# Minibinder variants against a Digenea PID domain-containing protein

The target was a PID domain-containing protein from Digenea, and the sequence used may represent a single domain of it. The modelled site lay across several β-strands and the neighbouring loops and helices.

Target sequence: MKDEIIYRHSLYVGSFPVDEQDNVCRAQKVQKELESLRCFTRSKSVIVCVSISGIKICSDDLKIVYMAHALRRISYATCDAVHKQVAFLAREPSGFGNLQYCHVFVTESPCDVSSQCMSFYFLNKASSIVIHSHNS

Starting minibinder, 90 residues: NSYAYSLEDSVELYAKLREVLLEEAKKLGVTVDEEDLYNANFLLYNKKTGKYAISFERLFARIEAGGPISEENKAAIREVLNKVVDEANQ

In silico complex, binder last:
């Protein structure tokens, strides 16, 4: 399993900064922002690549890496099958500040959300990623 | 009022900026760790003007972790990256 890459098609909606340090307030702010993004109509087709190295977001032909987030920088993920919404929170590489961004995706079906969420649980075995799933 | 979101079309601009930066750094003999360039926090979007901008403070803070960069080389990097952003803002 250590060299396996899980590829999932998704629609990238956008990213928003999260500077809350308290875990409870951070989760509440993320959920509020996710609710506001459910009405967004613009999205970009991407491939989400999950491996023990972390998460890469790539073009559909895999030739362009849009984003790459090392596993150690990913702290939180949330999946909402009802709204077909998946998101994860990642710290930025070292530099000024300790900014975190929440990266938001929608899928074409609720089954695709479950598959993406299971790939995040795979990462959880290798790190301390908190995963929050919604079925309602 | 602020550079709050990375919009869906910003990921292509950021990928182009990364490509141009890596090419220029190679020409200048500046070592840049490609891993430091993922996560697009130095590309900013101003909702009031509808324009992209680069935070060179954040960029150089990130890539100078691999060693100091001369002001001459920083100026060259600013020039090539600003050209890309200016074109994107047209």
């Amino acid at each position: 399993m250590k060299d396996e890459i899980i590829y999932r098609h998704s629609l990238y909606v956008g990213s928003f900064p999260v500077d809350e340090q308290d875990n409870v307030c951070r989760a509440q702010k993320v959920q509020k922002e996710l609710e506001s993004l459910r009405c967004f109509t613009r999205s970009k087709s991407v491939i989400v690549c999950v491996s023990i190295s972390g998460i890469k977001i790539c073009s559909d032909d895999l030739k362009i890496v849009y984003m790459a987030h090392a596993l150690r920088r990913i702290s939180y993920a949330t999946c909402d099958a009802v709204h077909k919404q998946v998101a994860f929170l990642a710290r930025e590489p070292s530099g000024f500040g300790n900014l975190q961004y929440c990266h938001v995706f929608v899928t074409e079906s609720p089954c695709d959300v479950s598959s993406q969420c299971m790939s995040f649980y795979f990462l959880n075995k290798a790190s301390s990623i908190v995963i929050h799933s919604h079925n309602s | 009022n602020s550079y709050a979101y990375s919009l869906e079309d910003s990921v292509e601009l950021y990928a182009k900026l990364r490509e141009v930066l890596l090419e220029e750094a190679k020409k200048l003999g500046v070592t840049v760790d490609e891993e430091d360039l993922y996560n697009a926090n130095f590309l900013l979007y101003n909702k009031k003007t509808g324009k992209y901008a680069i935070s060179f403070e954040r960029l150089f803070a990130r890539i100078e972790a691999g060693g100091p960069i001369s002001e001459e080389n920083k100026a060259a990097i600013r020039e090539v990256l600003n050209k890309v952003v200016d074109e994107a803002n047209q």

All structures and outcomes here were computed, and none was tested by experiment. Each round made one mutation in the incumbent, the best design up to that point, and was judged against it.

## Helix 2 and the loop after it

Round 1 changed N to G at position 41, in a binder loop, and the predicted effect was neutral. Neither this variant nor the start could be placed reliably on the target, so there were no contacts to compare. The start remained the incumbent.

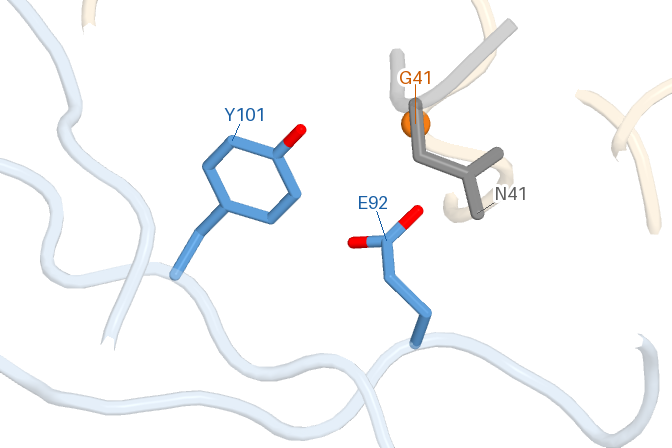
N to G at position 41, with the old side chain in gray, the new one in orange and target E92 and Y101 in blue. Only one of the repeated predictions is pictured each time, with dashes for its possible hydrogen bonds; only those that persist from model to model count as bonds in the text.

With Y to V at position 38, in helix 2, the round 2 variant was predicted to bind more weakly and was dropped. Its placement was also uncertain. Valine's β-branched side chain suits helices poorly, which may have contributed.

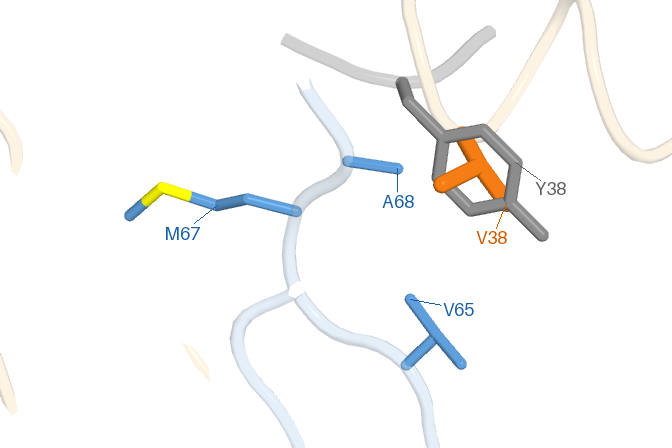
Y to V at position 38, with target V65, M67 and A68.

Round 3 tried N to L at position 39, in the same helix, and the predicted effect was negative. There was still no dependable binding geometry to explain the result, and asparagine stayed.

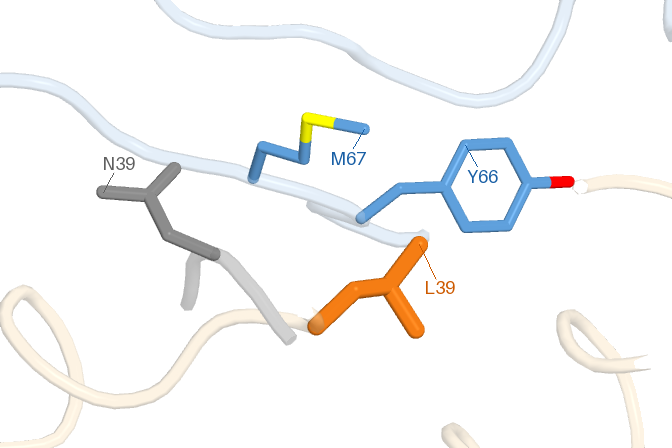
N to L at position 39, with the old binder laid onto the new pose beside target Y66 and M67.

## The N-terminal loop and the start of helix 1

In round 4, A to D at position 4 left predicted binding about the same. This variant could be placed, but its loop aspartate only grazed target S15 and F16, perhaps too lightly to matter. It was not kept.

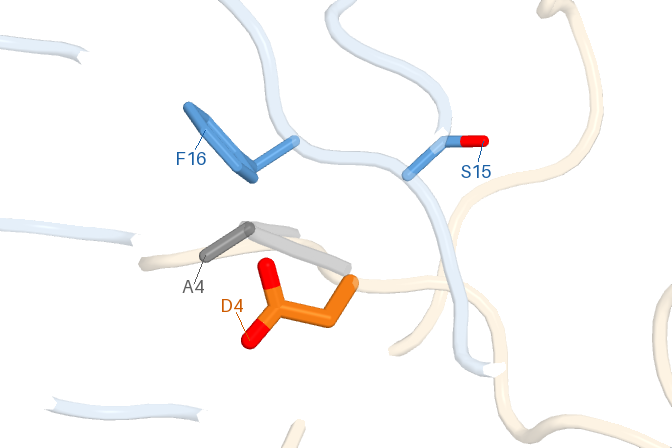
A to D at position 4, with the old binder laid onto the new pose beside target S15 and F16.

Round 5 changed E to Y at position 8, in helix 1, and the variant was predicted to bind more tightly. Unlike the start, it had a well-defined position on the target. Binder Y8 made a backbone-to-backbone hydrogen bond with target V13, hydrogen-bonded to R42 and lay against V13, F40, R42 and S43. An aromatic ring with a polar tip plausibly suited this partly nonpolar patch better than a carboxylate. This variant became the incumbent.

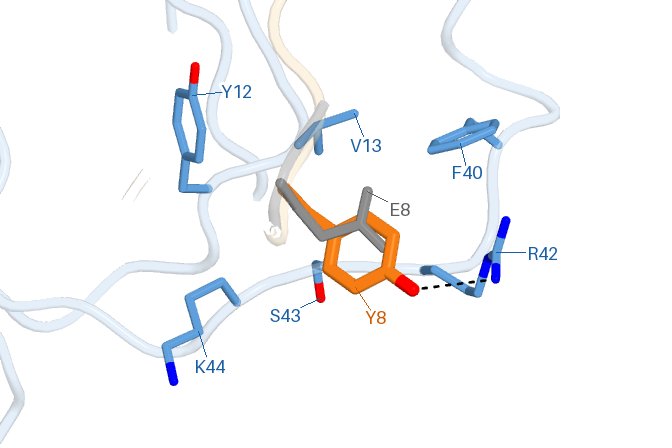
E to Y at position 8, with target Y12, V13, F40, R42, S43 and K44.

For L to I at position 7, in round 6, the predicted effect was strongly negative. The loop leucine had rested against target F40, whereas the isoleucine variant had no reliable placement. Since the two residues are equal in size, branching next to the backbone was the likely problem. Leucine was retained.

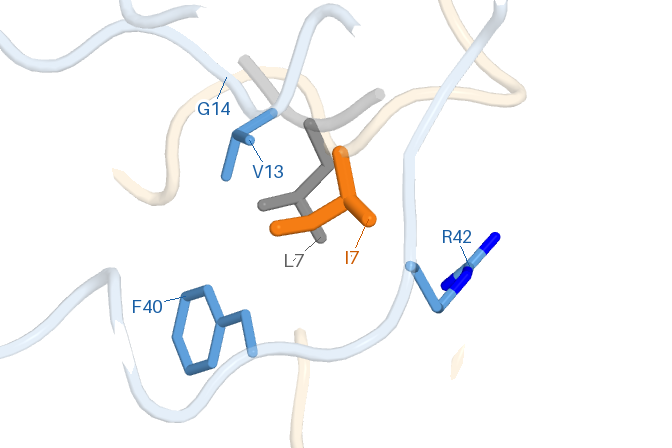
L to I at position 7, with target V13, G14, F40 and R42.

## Helices 1 and 2 and their flanking loops

Round 7 introduced A to D at position 40, and the variant was predicted to bind far more weakly. Alanine, in the loop after helix 2, had brushed target E92 and P93. With aspartate the binder's position became uncertain, possibly because a larger, negative side chain fitted badly beside target E92. The mutation was discarded.

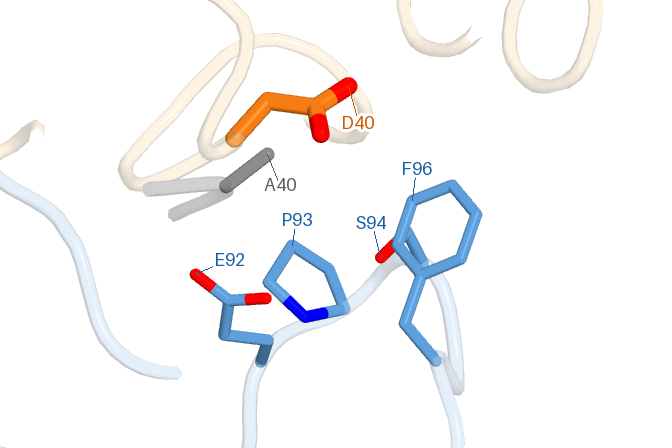
A to D at position 40, with target E92, P93, S94 and F96.

S to E at position 10, in round 8, had a large negative predicted effect and was not kept. The helix 1 serine had made only glancing contact with target Y12, too little to explain why the glutamate variant could no longer be placed.

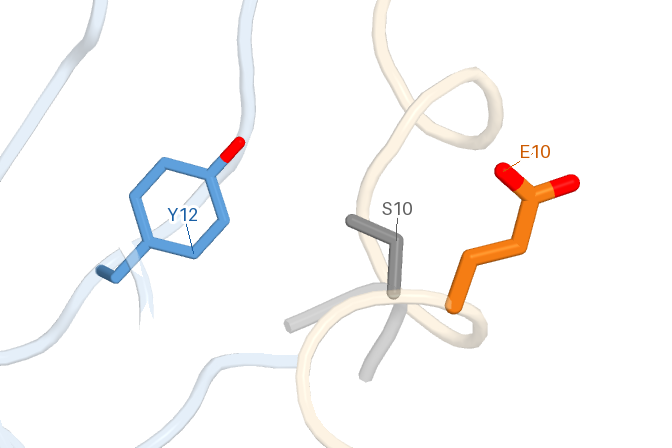
S to E at position 10, with target Y12.

Round 9 changed Y to L at position 38, with essentially no predicted effect. Leucine preserved the packing against target V65 and A68 and the main-chain hydrogen bond with A68. Elsewhere, binder Y3 gained contact with target P17, while binder N41 lost its packing against target Y101. The ring thus seemed dispensable, although the shorter, β-branched valine had fared worse in the starting design. Tyrosine stayed.

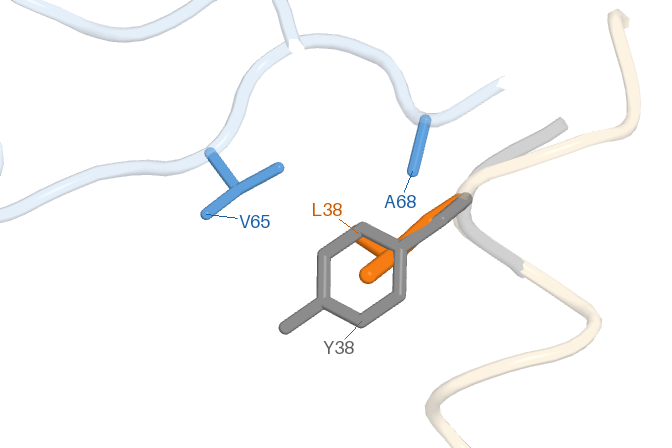
Y to L at position 38, with target V65 and A68.

After Y to F at position 5, the round 10 variant was predicted to bind more weakly and was set aside. This loop residue still lay against target F16, but without the hydroxyl it lost its hydrogen bond to target E33. That loss probably outweighed a new hydrogen bond from binder N39 to target H69 and new packing of binder A61 against target F96.

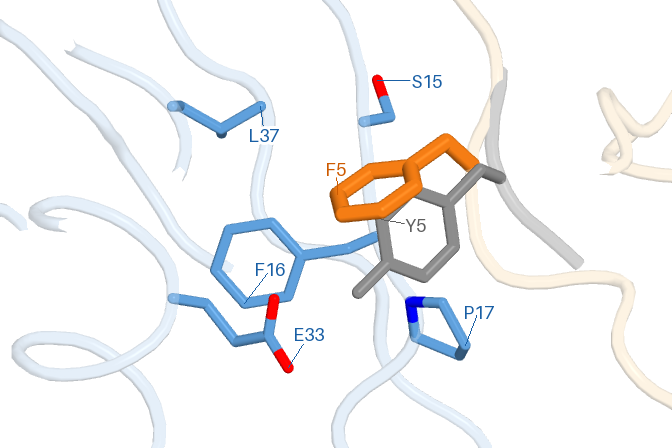
Y to F at position 5, with target S15, F16, P17, E33 and L37.

Round 11 tried N to M at position 39, and the predicted effect was negative. Asparagine had hydrogen-bonded to the backbone of target A68 and sat against P93, while methionine left the complex poorly defined. Together with the leucine result, this suggested little room for a bulky hydrophobic group. The incumbent stood.

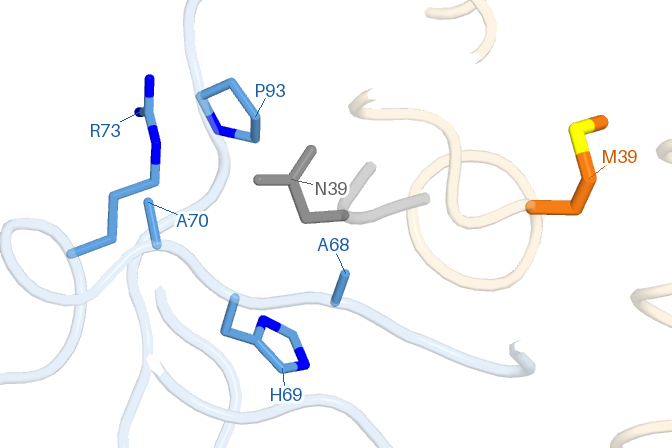
N to M at position 39, with the variant laid onto the earlier design's pose beside target A68, H69, A70, R73 and P93.

## The target-facing side of helix 1

In round 12, E to Q at position 12 gave a variant predicted to bind much more weakly. Glutamate had packed against target K44 and Y66 and formed a salt bridge with K44. Glutamine is similar in shape but uncharged, and it gave no trustworthy placement, so the charge probably mattered. Glutamate was kept.

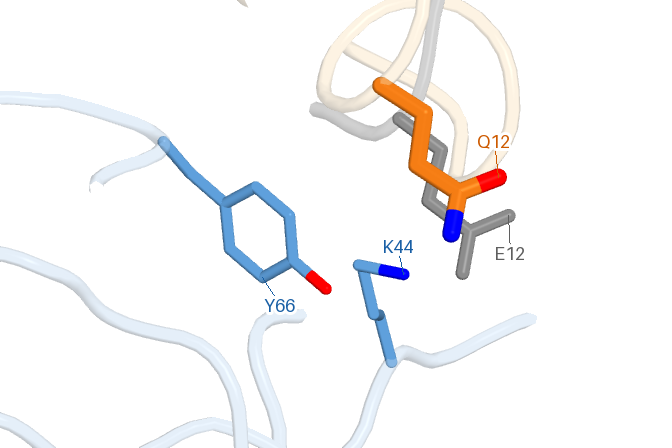
E to Q at position 12, with target K44 and Y66.

Round 13 changed V to L at position 11, and the predicted effect was positive. Valine had contacted target Y12 and Y66, and leucine also reached K44 and M67, apparently filling this largely hydrophobic patch better. Binder E12 gained a hydrogen bond to target Y66, binder R18 gained one to that residue's backbone, and binder A61 settled against target F96. The new incumbent carried both Y8 and L11.

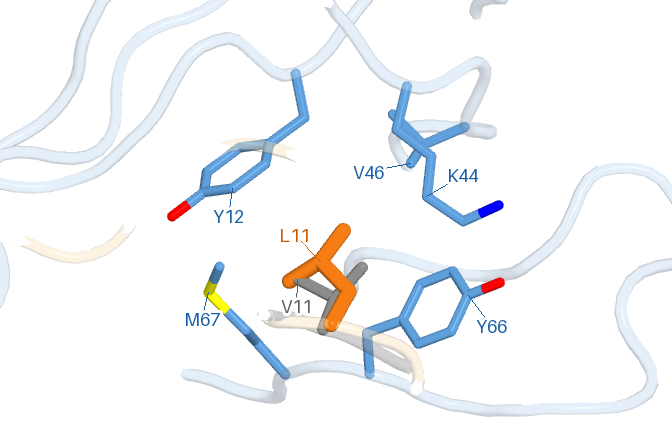
V to L at position 11, with target Y12, K44, V46, Y66 and M67.

Y to P at position 8, in round 14, made no appreciable difference to predicted binding and was not adopted. Proline lacked tyrosine's hydrogen bonds to target V13 and R42, but packed against Y12, V13 and S43. Binder Y5 also lost contact with target L37, and binder R18 and Y38 lost their hydrogen bonds to the target backbone at Y66 and A68. Proline's nonpolar packing and its fit at the start of a helix may have compensated.

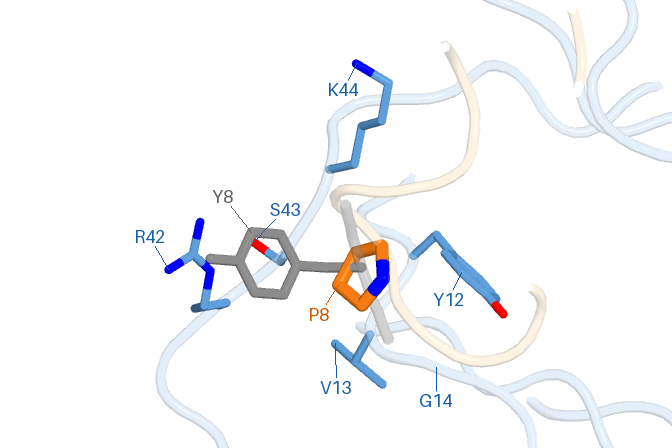
Y to P at position 8, with target Y12, V13, G14, R42, S43 and K44.

Round 15 applied S to E at position 10 to the newer incumbent, and the predicted effect was strongly negative. Serine had skimmed target Y12, whereas glutamate held no lasting target contact. Binder Y5 lost its packing against target L37, and the hydrogen bonds from binder Y8 to target R42 and from binder Y38 to target A68 disappeared. The added length or charge may have unsettled the wider interface. Serine stayed.

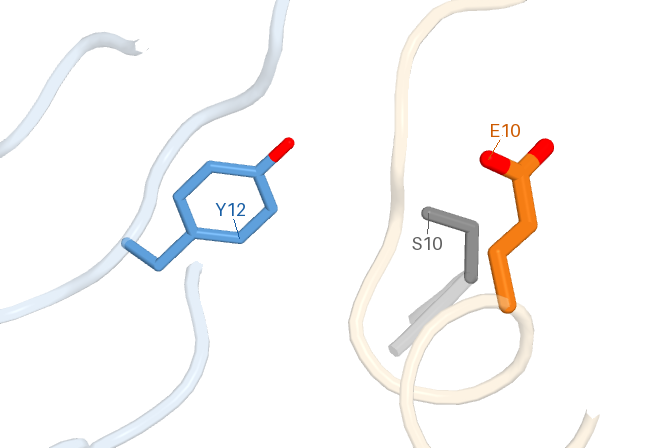
S to E at position 10, shown beside target Y12.

## The end of helix 2

With N to A at position 39, the round 16 variant was predicted to bind far more tightly and became the incumbent. Alanine lay against target P93, as asparagine had. Binder D36 gained a salt bridge with target R73 and packing against P93, and binder A15 met target Y66, although binder Y5 lost contact with target L37. Since leucine and methionine also favor helices, alanine's small size was the likelier advantage, perhaps letting helix 2 sit closer.

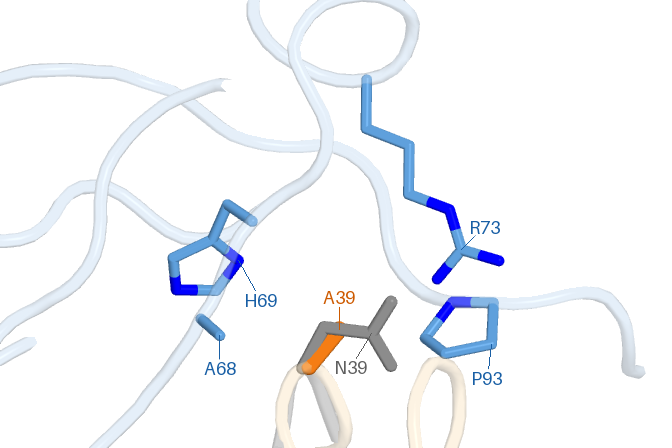
N to A at position 39, with target A68, H69, R73 and P93.

## The interface as a whole

The best design combined E to Y at position 8, V to L at position 11 and N to A at position 39. It had a confidently modelled interface and was predicted to bind far more tightly than the start.

Final sequence: NSYAYSLYDSLELYAKLREVLLEEAKKLGVTVDEEDLYAANFLLYNKKTGKYAISFERLFARIEAGGPISEENKAAIREVLNKVVDEANQ

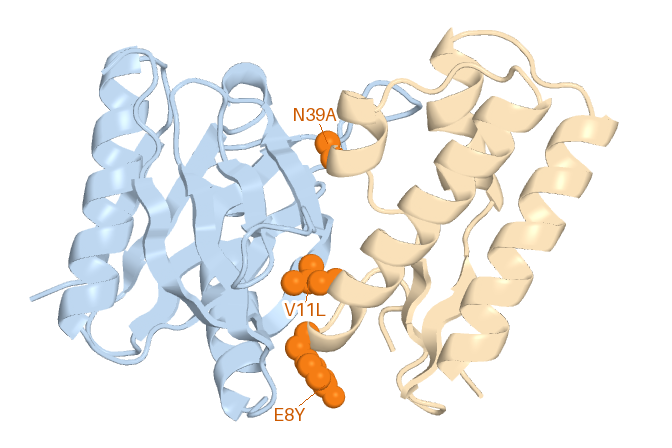
The whole final complex, with the target in pale blue, the binder in pale orange and side chains that differ from the start as orange spheres.

Around helix 1, the predictions favored tyrosine at binder position 5, to cover target F16 and P17 and hydrogen-bond to E33, and leucine at position 7. Position 8 called for a side chain that could pack near target V13 and S43, with tyrosine and proline about equal. Leucine at 11 and a negative charge at 12 suited the surface around target K44 and Y66.

Around helix 2, they favored tyrosine or leucine at binder position 38 against target V65, and alanines at 39 and 40 against target P93. Salt bridges joined binder E35, D36 and R62 to target R72, R73 and E92 respectively, though those binder positions were never varied. The predictions argued against β-branching at binder positions 7 and 38, bulky hydrophobic residues at 39, acidic residues at 10 and 40, and removing the hydroxyl at 5 or the charge at 12.